Shaping a minibinder against a bacterial thioredoxin family protein

A glycine sits between a glutamate and a phenylalanine on one strand of this target, a thioredoxin family protein from a Deltaproteobacteria bacterium. The starting design, an 89-residue minibinder, paired its third strand with that strand and laid its third helix against a neighboring target helix.

Target: MSKVIELNDDTFKTAIADAPLAFVDFYADWCGPCRLFSPVFSRVAEKHDDLRFFKIDGDLHAQSRADVTIDNLPFVAAYRNGAFIEGFSTTVEAGLESFIARMKAKNAK

Starting design: GPGDFTEEDFRALIRELEKLWREEFEEPLPEEIRSRVRVEPVGKVLKVTNGDLTLNFALPKPEEKEEAIEDIAEGLVDQFRAAREAAAQ

The two are predicted to dock like this:
């Protein structure tokens, strides 16, 4: 089983609120690059047992996008105790790891 | 309106980006990157773009603005570093 948990509009807010620091992969079924990024996101999630990783179809579950503006997919967003912090579009593992490191460093303040 | 990302804030962002870019890459910030930085409040986020690169930041409170500028500059450098690393593979 993947460490990455699939969400929907009914589960999104609760799952995010229950995690001190959460990362969400926003995707859509029509998005080719999303299919290539999914294994990258999962591989990174397996390296960070202390963090919570989720994915959600942002087209199908429009309420999940309430706190973000997504121009390009795949899009990764970080939430601290349910509150959006920062997000970006990416297909690159190095960018995701750097993002995680920065979000963890900000959490220590 | 009040709390908008002002021209002064933008100049501060570019200054911070130039500083971090030189520290990271040991070169001046390329003009094509400097000229493509855009910052726009959209809904509940501050949207920052540079060509195809798009980042979202939670809208900062007035007292958080200096930190937000640093966060934006760090985010941009991080994503360009990641892109350069991927291209080198």
């Amino acid at each position: 089983m993947s460490k990455v948990i699939e969400l929907n509009d009914d589960t999104f807010k609760t799952a995010i609120a229950d995690a001190p620091l959460a990362f969400v992969d926003f995707y859509a079924d029509w998005c080719g690059p999303c299919r290539l990024f999914s294994p990258v996101f999962s591989r990174v999630a397996e390296k960070h047992d202390d963090l919570r990783f989720f994915k959600i179809d942002g087209d199908l579950h429009a309420q999940s996008r309430a706190d973000v503006t997504i121009d390009n997919l795949p899009f990764v967003a970080a939430y601290r105790n349910g509150a959006f912090i920062e997000g970006f579009s990416t297909t690159v593992e190095a960018g995701l790891e750097s993002f995680i490191a920065r979000m963890k460093a900000k959490n220590a303040k | 309106g009040p709390g908008d990302f002002t021209e002064e804030d933008f100049r501060a962002l570019i200054r911070e980006l130039e500083k971090l870019w030189r520290e990271e890459f040991e070169e001046p910030l390329p003009e094509e990157i400097r000229s493509r930085v855009r910052v726009e409040p959209v809904g509940k986020v501050l949207k920052v773009t540079n060509g195809d690169l798009t980042l979202n930041f939670a809208l900062p409170k007035p007292e958080e603005k200096e930190e937000a500028i640093e966060d934006i500059a760090e985010g941009l450098v991080d994503q360009f570093r990641a892109a350069r690393e991927a291209a080198a593979q």

Nothing here was measured: the complexes were predicted, and effects on binding were judged from those models. Each round altered the running best and was compared with it. Replaced residues are always the binder's, and the partners they touch are the target's.

Round 1. D52Q+A58I+D71L altered loop residue Asp52, which grazed Asn72, strand residue Ala58, which touched Phe84 and paired with Ile85's backbone, and helix residue Asp71, salt-bridged to Lys106. The calculation strongly disfavored the trio. No reliable pose emerged, so the cause stayed open.

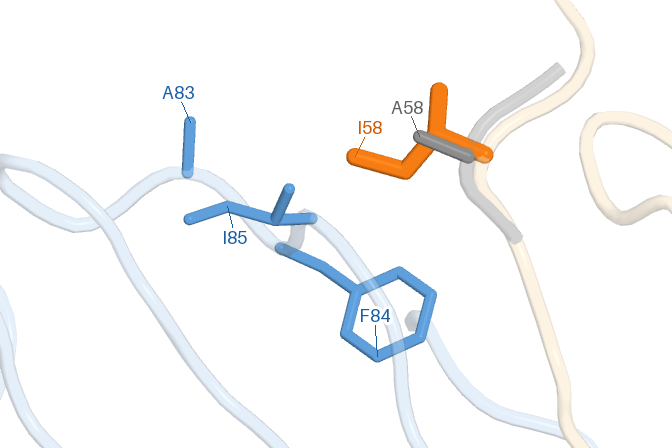
A58I laid onto the earlier design's pose near target Phe84 and Ile85, with the old side chain gray, the new one orange and target residues blue. Here and below, any dashes link polar atoms that lie close in one sampled model; the description keeps to bonds found in a majority of the models.

Round 2. N56Q lengthened a third-strand residue that touched Thr69, Phe75 and Phe84 and hydrogen-bonded to the backbones of Thr69 and Gly87. Predicted affinity rose, making this the running best. Glutamine kept both bonds but left Phe84, while binder Gln79 gained a bond to target Gly95's backbone. The extra reach may have let the binder settle better.

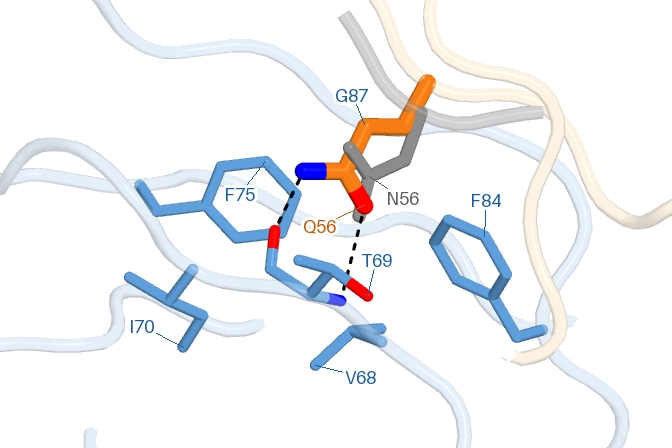
N56Q with target Thr69, Phe75, Phe84 and Gly87.

Round 3. F57N+R81E+A82G changed Phe57, which lay against Glu86, and two helix residues: Arg81, hydrogen-bonded to Ser98, and Ala82, resting on Ala94. The variant was expected to be a much weaker binder. Asn57 hydrogen-bonded to Glu86, but both helix positions lost steady contact, perhaps loosening that end of the interface.

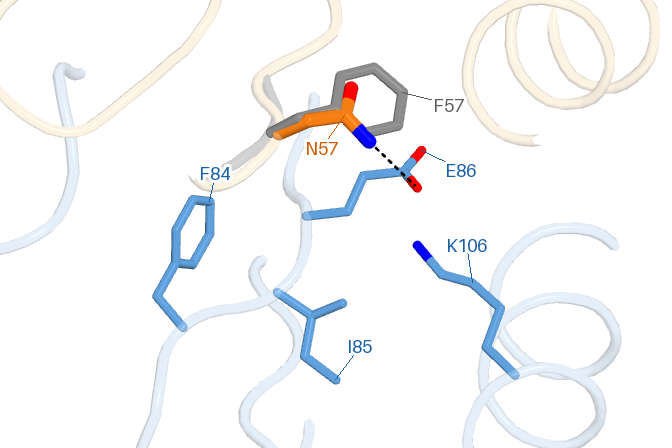
F57N with target Ile85 and Glu86.

Round 4. G75L added a side chain to the third helix, where glycine had only brushed Glu86 and Arg102. Predicted affinity fell sharply. Leucine reached Phe99, but binder Asp71 came near the like-charged target Glu86, and binder Val45 left target Val68. The bulk may have shifted the pose, though these contacts do not settle the cause.

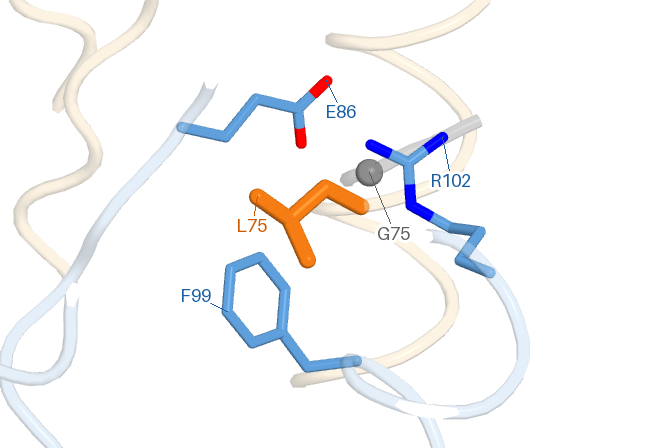
G75L with target Glu86, Phe99 and Arg102.

Round 5. K44R+T54V+Q56V replaced loop residue Lys44, salt-bridged to Asp67, Thr54, which skimmed Gly87 through Ser89, and Gln56, bonded to Thr69 and Gly87. The calculation was indifferent, and the running best stood. Arginine kept the bridge, Val54 touched Asn72 and paired with Ser89's backbone, and Val56 traded the Thr69 bond for Phe84 contact. Gains and losses may have cancelled.

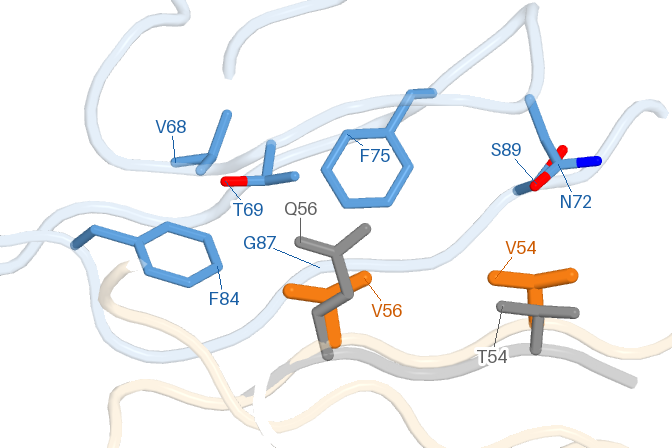
Q56V and T54V with target Thr69, Asn72, Phe75, Phe84 and Ser89.

Round 6. K44N+E67Y+D71N removed the charges of Lys44 and Asp71, partners of Asp67 and Lys106, and of Glu67, which had no steady contact. A weaker binder was expected. Asn44 lost touch with the target, Tyr67 only grazed Lys106, and Asn71 hydrogen-bonded to that lysine. Giving up the salt bridges was a plausible cost.

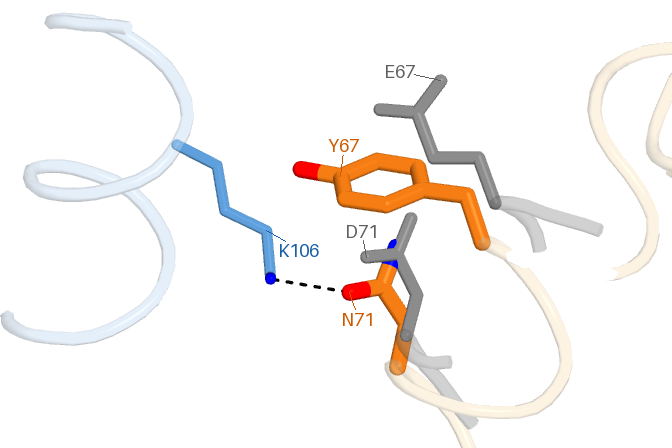
D71N and E67Y with target Lys106.

Round 7. Q56R put a positive charge where glutamine touched Thr69 and Phe75. This was heavily disfavored by the calculation. Yet arginine kept the bonds to Thr69 and Gly87 and added a salt bridge to target Asp71. The contacts do not explain the drop, although a long, charged group may sit poorly beside an aromatic ring this close to the paired strands.

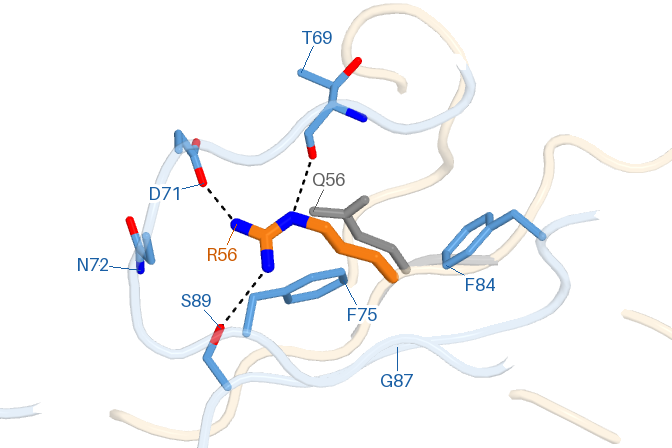
Q56R with target Thr69, Asp71, Phe75 and Gly87.

Round 8. K44V+K47S+D78T replaced residues salt-bridged to the target's Asp67, Asp71 and Arg102, respectively. Predicted affinity dropped steeply. The complex could not be modelled with confidence; perhaps too much charge pairing went at once.

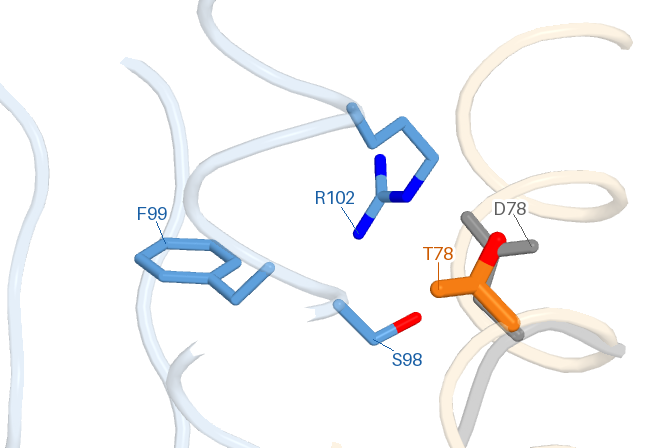
D78T laid onto the earlier design's pose near target Ser98, Phe99 and Arg102.

Round 9. D78Q changed only Asp78, the helix residue paired with Arg102. The calculation disfavored it. Glutamine still touched the arginine but could not form a salt bridge, and binder Arg81 lost its bond to target Ser98. Either loss may have mattered in this design.

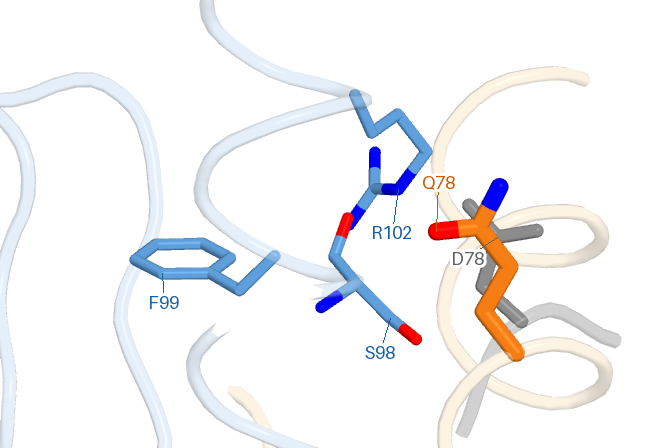
D78Q with target Ser98, Phe99 and Arg102.

Round 10. A82I enlarged the helix residue resting on Ala94. Expected to be a stronger binder, it became the running best. Isoleucine covered both Ala94 and Gly95, and binder Asp78 gained a bond to target Ser98. Those small target residues probably left room for a larger hydrophobic group.

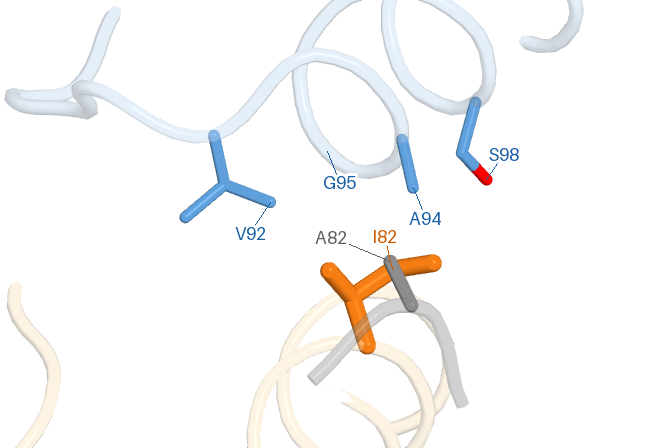
A82I with target Ala94, Gly95 and Ser98.

Round 11. I82L reshaped the side chain covering Ala94 and Gly95. Predicted affinity held level, and isoleucine stayed. Leucine touched Ala94 and Ser98 instead, suggesting that hydrophobic bulk mattered more than branching.

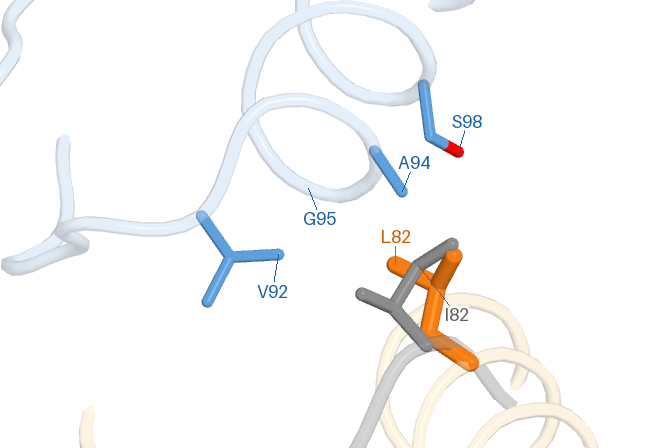
I82L with target Ala94, Gly95 and Ser98.

Round 12. E8A+P41R+G75L changed Glu8 and Pro41, neither in steady contact, and Gly75, which brushed Arg102. Predicted affinity fell. Ala8 and Arg41 stayed clear of the target, while leucine pressed on Arg102, whose salt bridge passed from binder Asp78 to binder Glu74. Binder Asp71 again neared target Glu86. The helix may have been repositioned, but no replacement could be singled out.

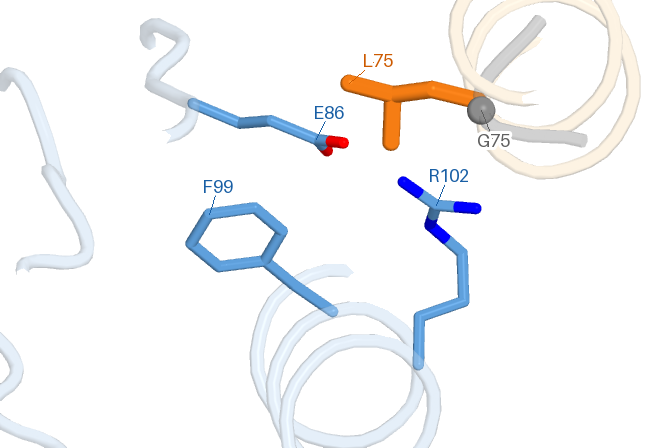
G75L with target Glu86, Phe99 and Arg102.

Round 13. K65M replaced a third-helix lysine with no steady target contact. The calculation showed no preference, and lysine stayed. Methionine found no partner either, as expected away from the interface.

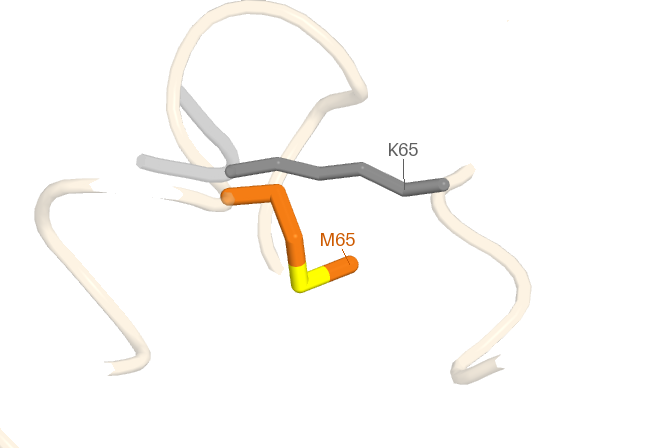
K65M, with no target residue near enough to draw.

Round 14. T54I+L55V+A58L reworked the third strand, where Thr54 grazed Phe88, Leu55 leaned on it, and Ala58 touched Phe84 and Ile85. A far weaker binder was predicted. Ile54 reached Asn72 and Ser89 and Val55 kept Phe88, but Leu58 retained only its backbone bond, and binder Asp78 left target Arg102. Position 58 may lack room for bulk, though it was never changed alone.

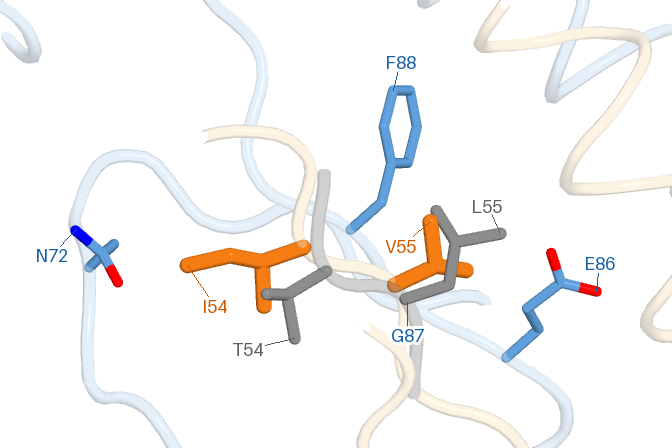
L55V and T54I with target Asn72, Gly87 and Phe88.

Round 15. F57M exchanged the ring lying against Glu86 for a flexible chain. Predicted affinity was essentially unchanged, so phenylalanine remained. Methionine made the same contact, suggesting that an aromatic ring was optional.

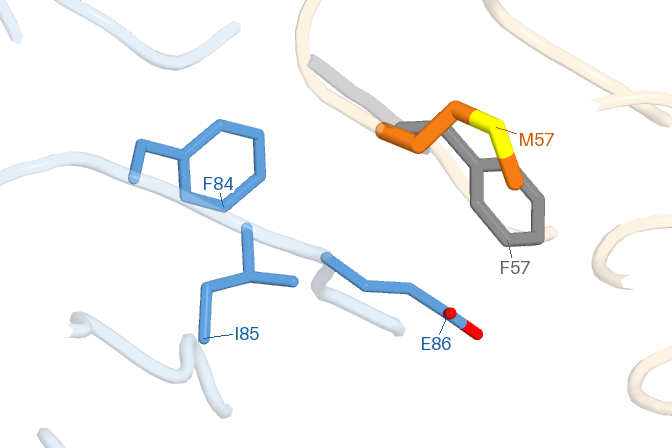
F57M with target Phe84, Ile85 and Glu86.

Round 16. V45K+L55M+F57Y replaced hydrophobic strand residues touching Phe84, Phe88 and Glu86, respectively. The combination was strongly disfavored by the calculation. All kept their partners, and Tyr57 hydrogen-bonded to Glu86. Lys45 also reached Asp67, while binder Lys44 lost its bridge there. Competition between the lysines, or a charge beside Phe84, might have been responsible.

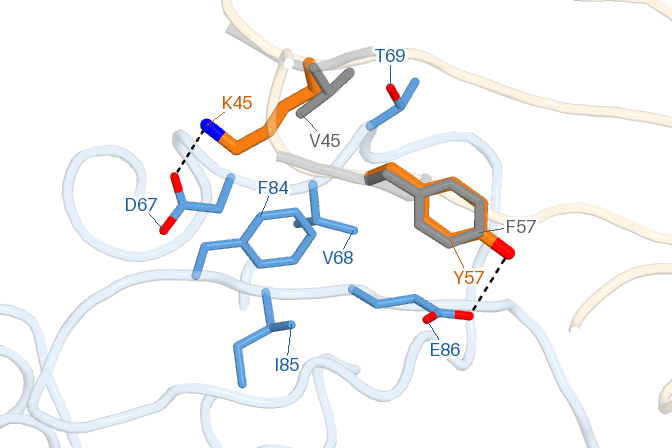
V45K and F57Y with target Asp67, Phe84 and Glu86.

Round 17. V42I+T54V+G75L changed first-strand Val42, which rested on Thr69, along with Thr54 and Gly75, which skimmed Phe88 and Arg102. Predicted affinity rose, giving a new running best. Ile42 only grazed Thr69, Val54 touched Asn72 and paired with Ser89's backbone, and Leu75 met Phe99. Binder Lys47 gained a bond to target Asn72, though binder Asp78 left target Arg102 and binder Asp71 again neared target Glu86. Longer strand pairing, with Ile82 already present, may have accommodated the previously disfavored leucine, but no replacement earned individual credit.

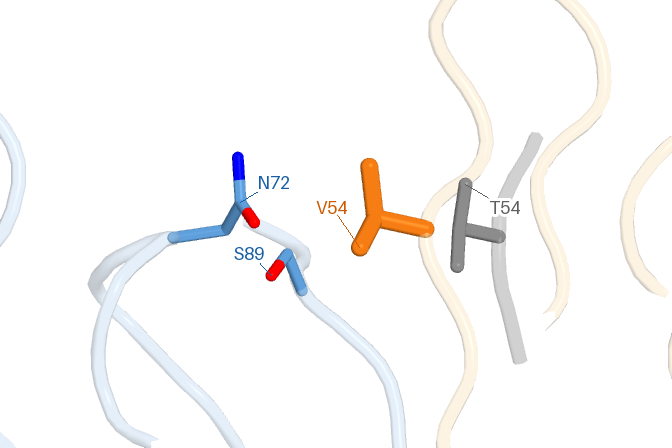
T54V with target Asn72 and Ser89.

Round 18. E74N neutralized the helix glutamate now salt-bridged to Arg102. The calculation rated the two designs alike, and glutamate stayed. Asparagine still touched the arginine, so the bridge apparently added little here.

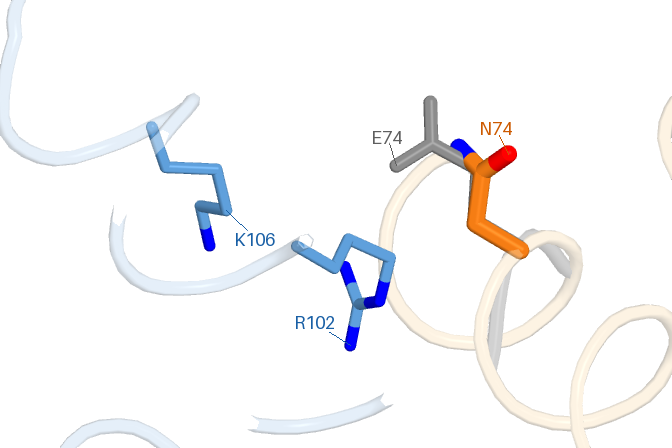
E74N with target Arg102 and Lys106.

The best design overall came from round 17 and carried V42I+T54V+N56Q+G75L+A82I. Its interface was confidently modelled, and it was expected to be a much stronger binder than the start.

Final design: GPGDFTEEDFRALIRELEKLWREEFEEPLPEEIRSRVRVEPIGKVLKVTNGDLVLQFALPKPEEKEEAIEDIAELLVDQFRIAREAAAQ

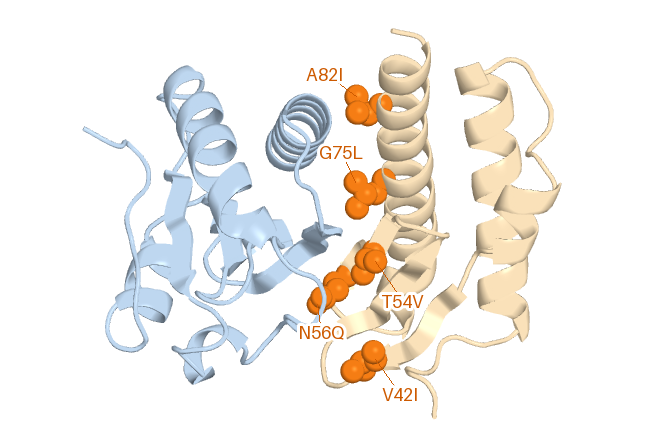
The final complex, with the target pale blue, the binder pale orange and side chains that differ from the start as orange spheres.

The predictions favor a binder whose strand pairs with the backbones of target Ile85, Gly87 and Ser89. Along that strand, binder position 56 suited neutral glutamine, reaching target Thr69 and Phe75, while 57 accepted phenylalanine or methionine against target Glu86. The best design kept binder Val45 and the small Ala58 on target Phe84, and binder Leu55 on target Phe88. On the binder's helix, the predictions favor isoleucine or leucine at 82, over target Ala94. Leucine at binder position 75, against target Phe99, was favored only alongside Ile42, Val54 and Ile82.

Around this core, the calculation favors keeping binder Lys44, Lys47 and Asp71 opposite target Asp67, Asp71 and Lys106, although these pairs were changed only in combinations. An acid facing target Arg102 seemed useful in one design and dispensable in another. The predictions argue against arginine at binder position 56, against removing several salt bridges together and, more tentatively, against bulk at 58 or a charge at 45.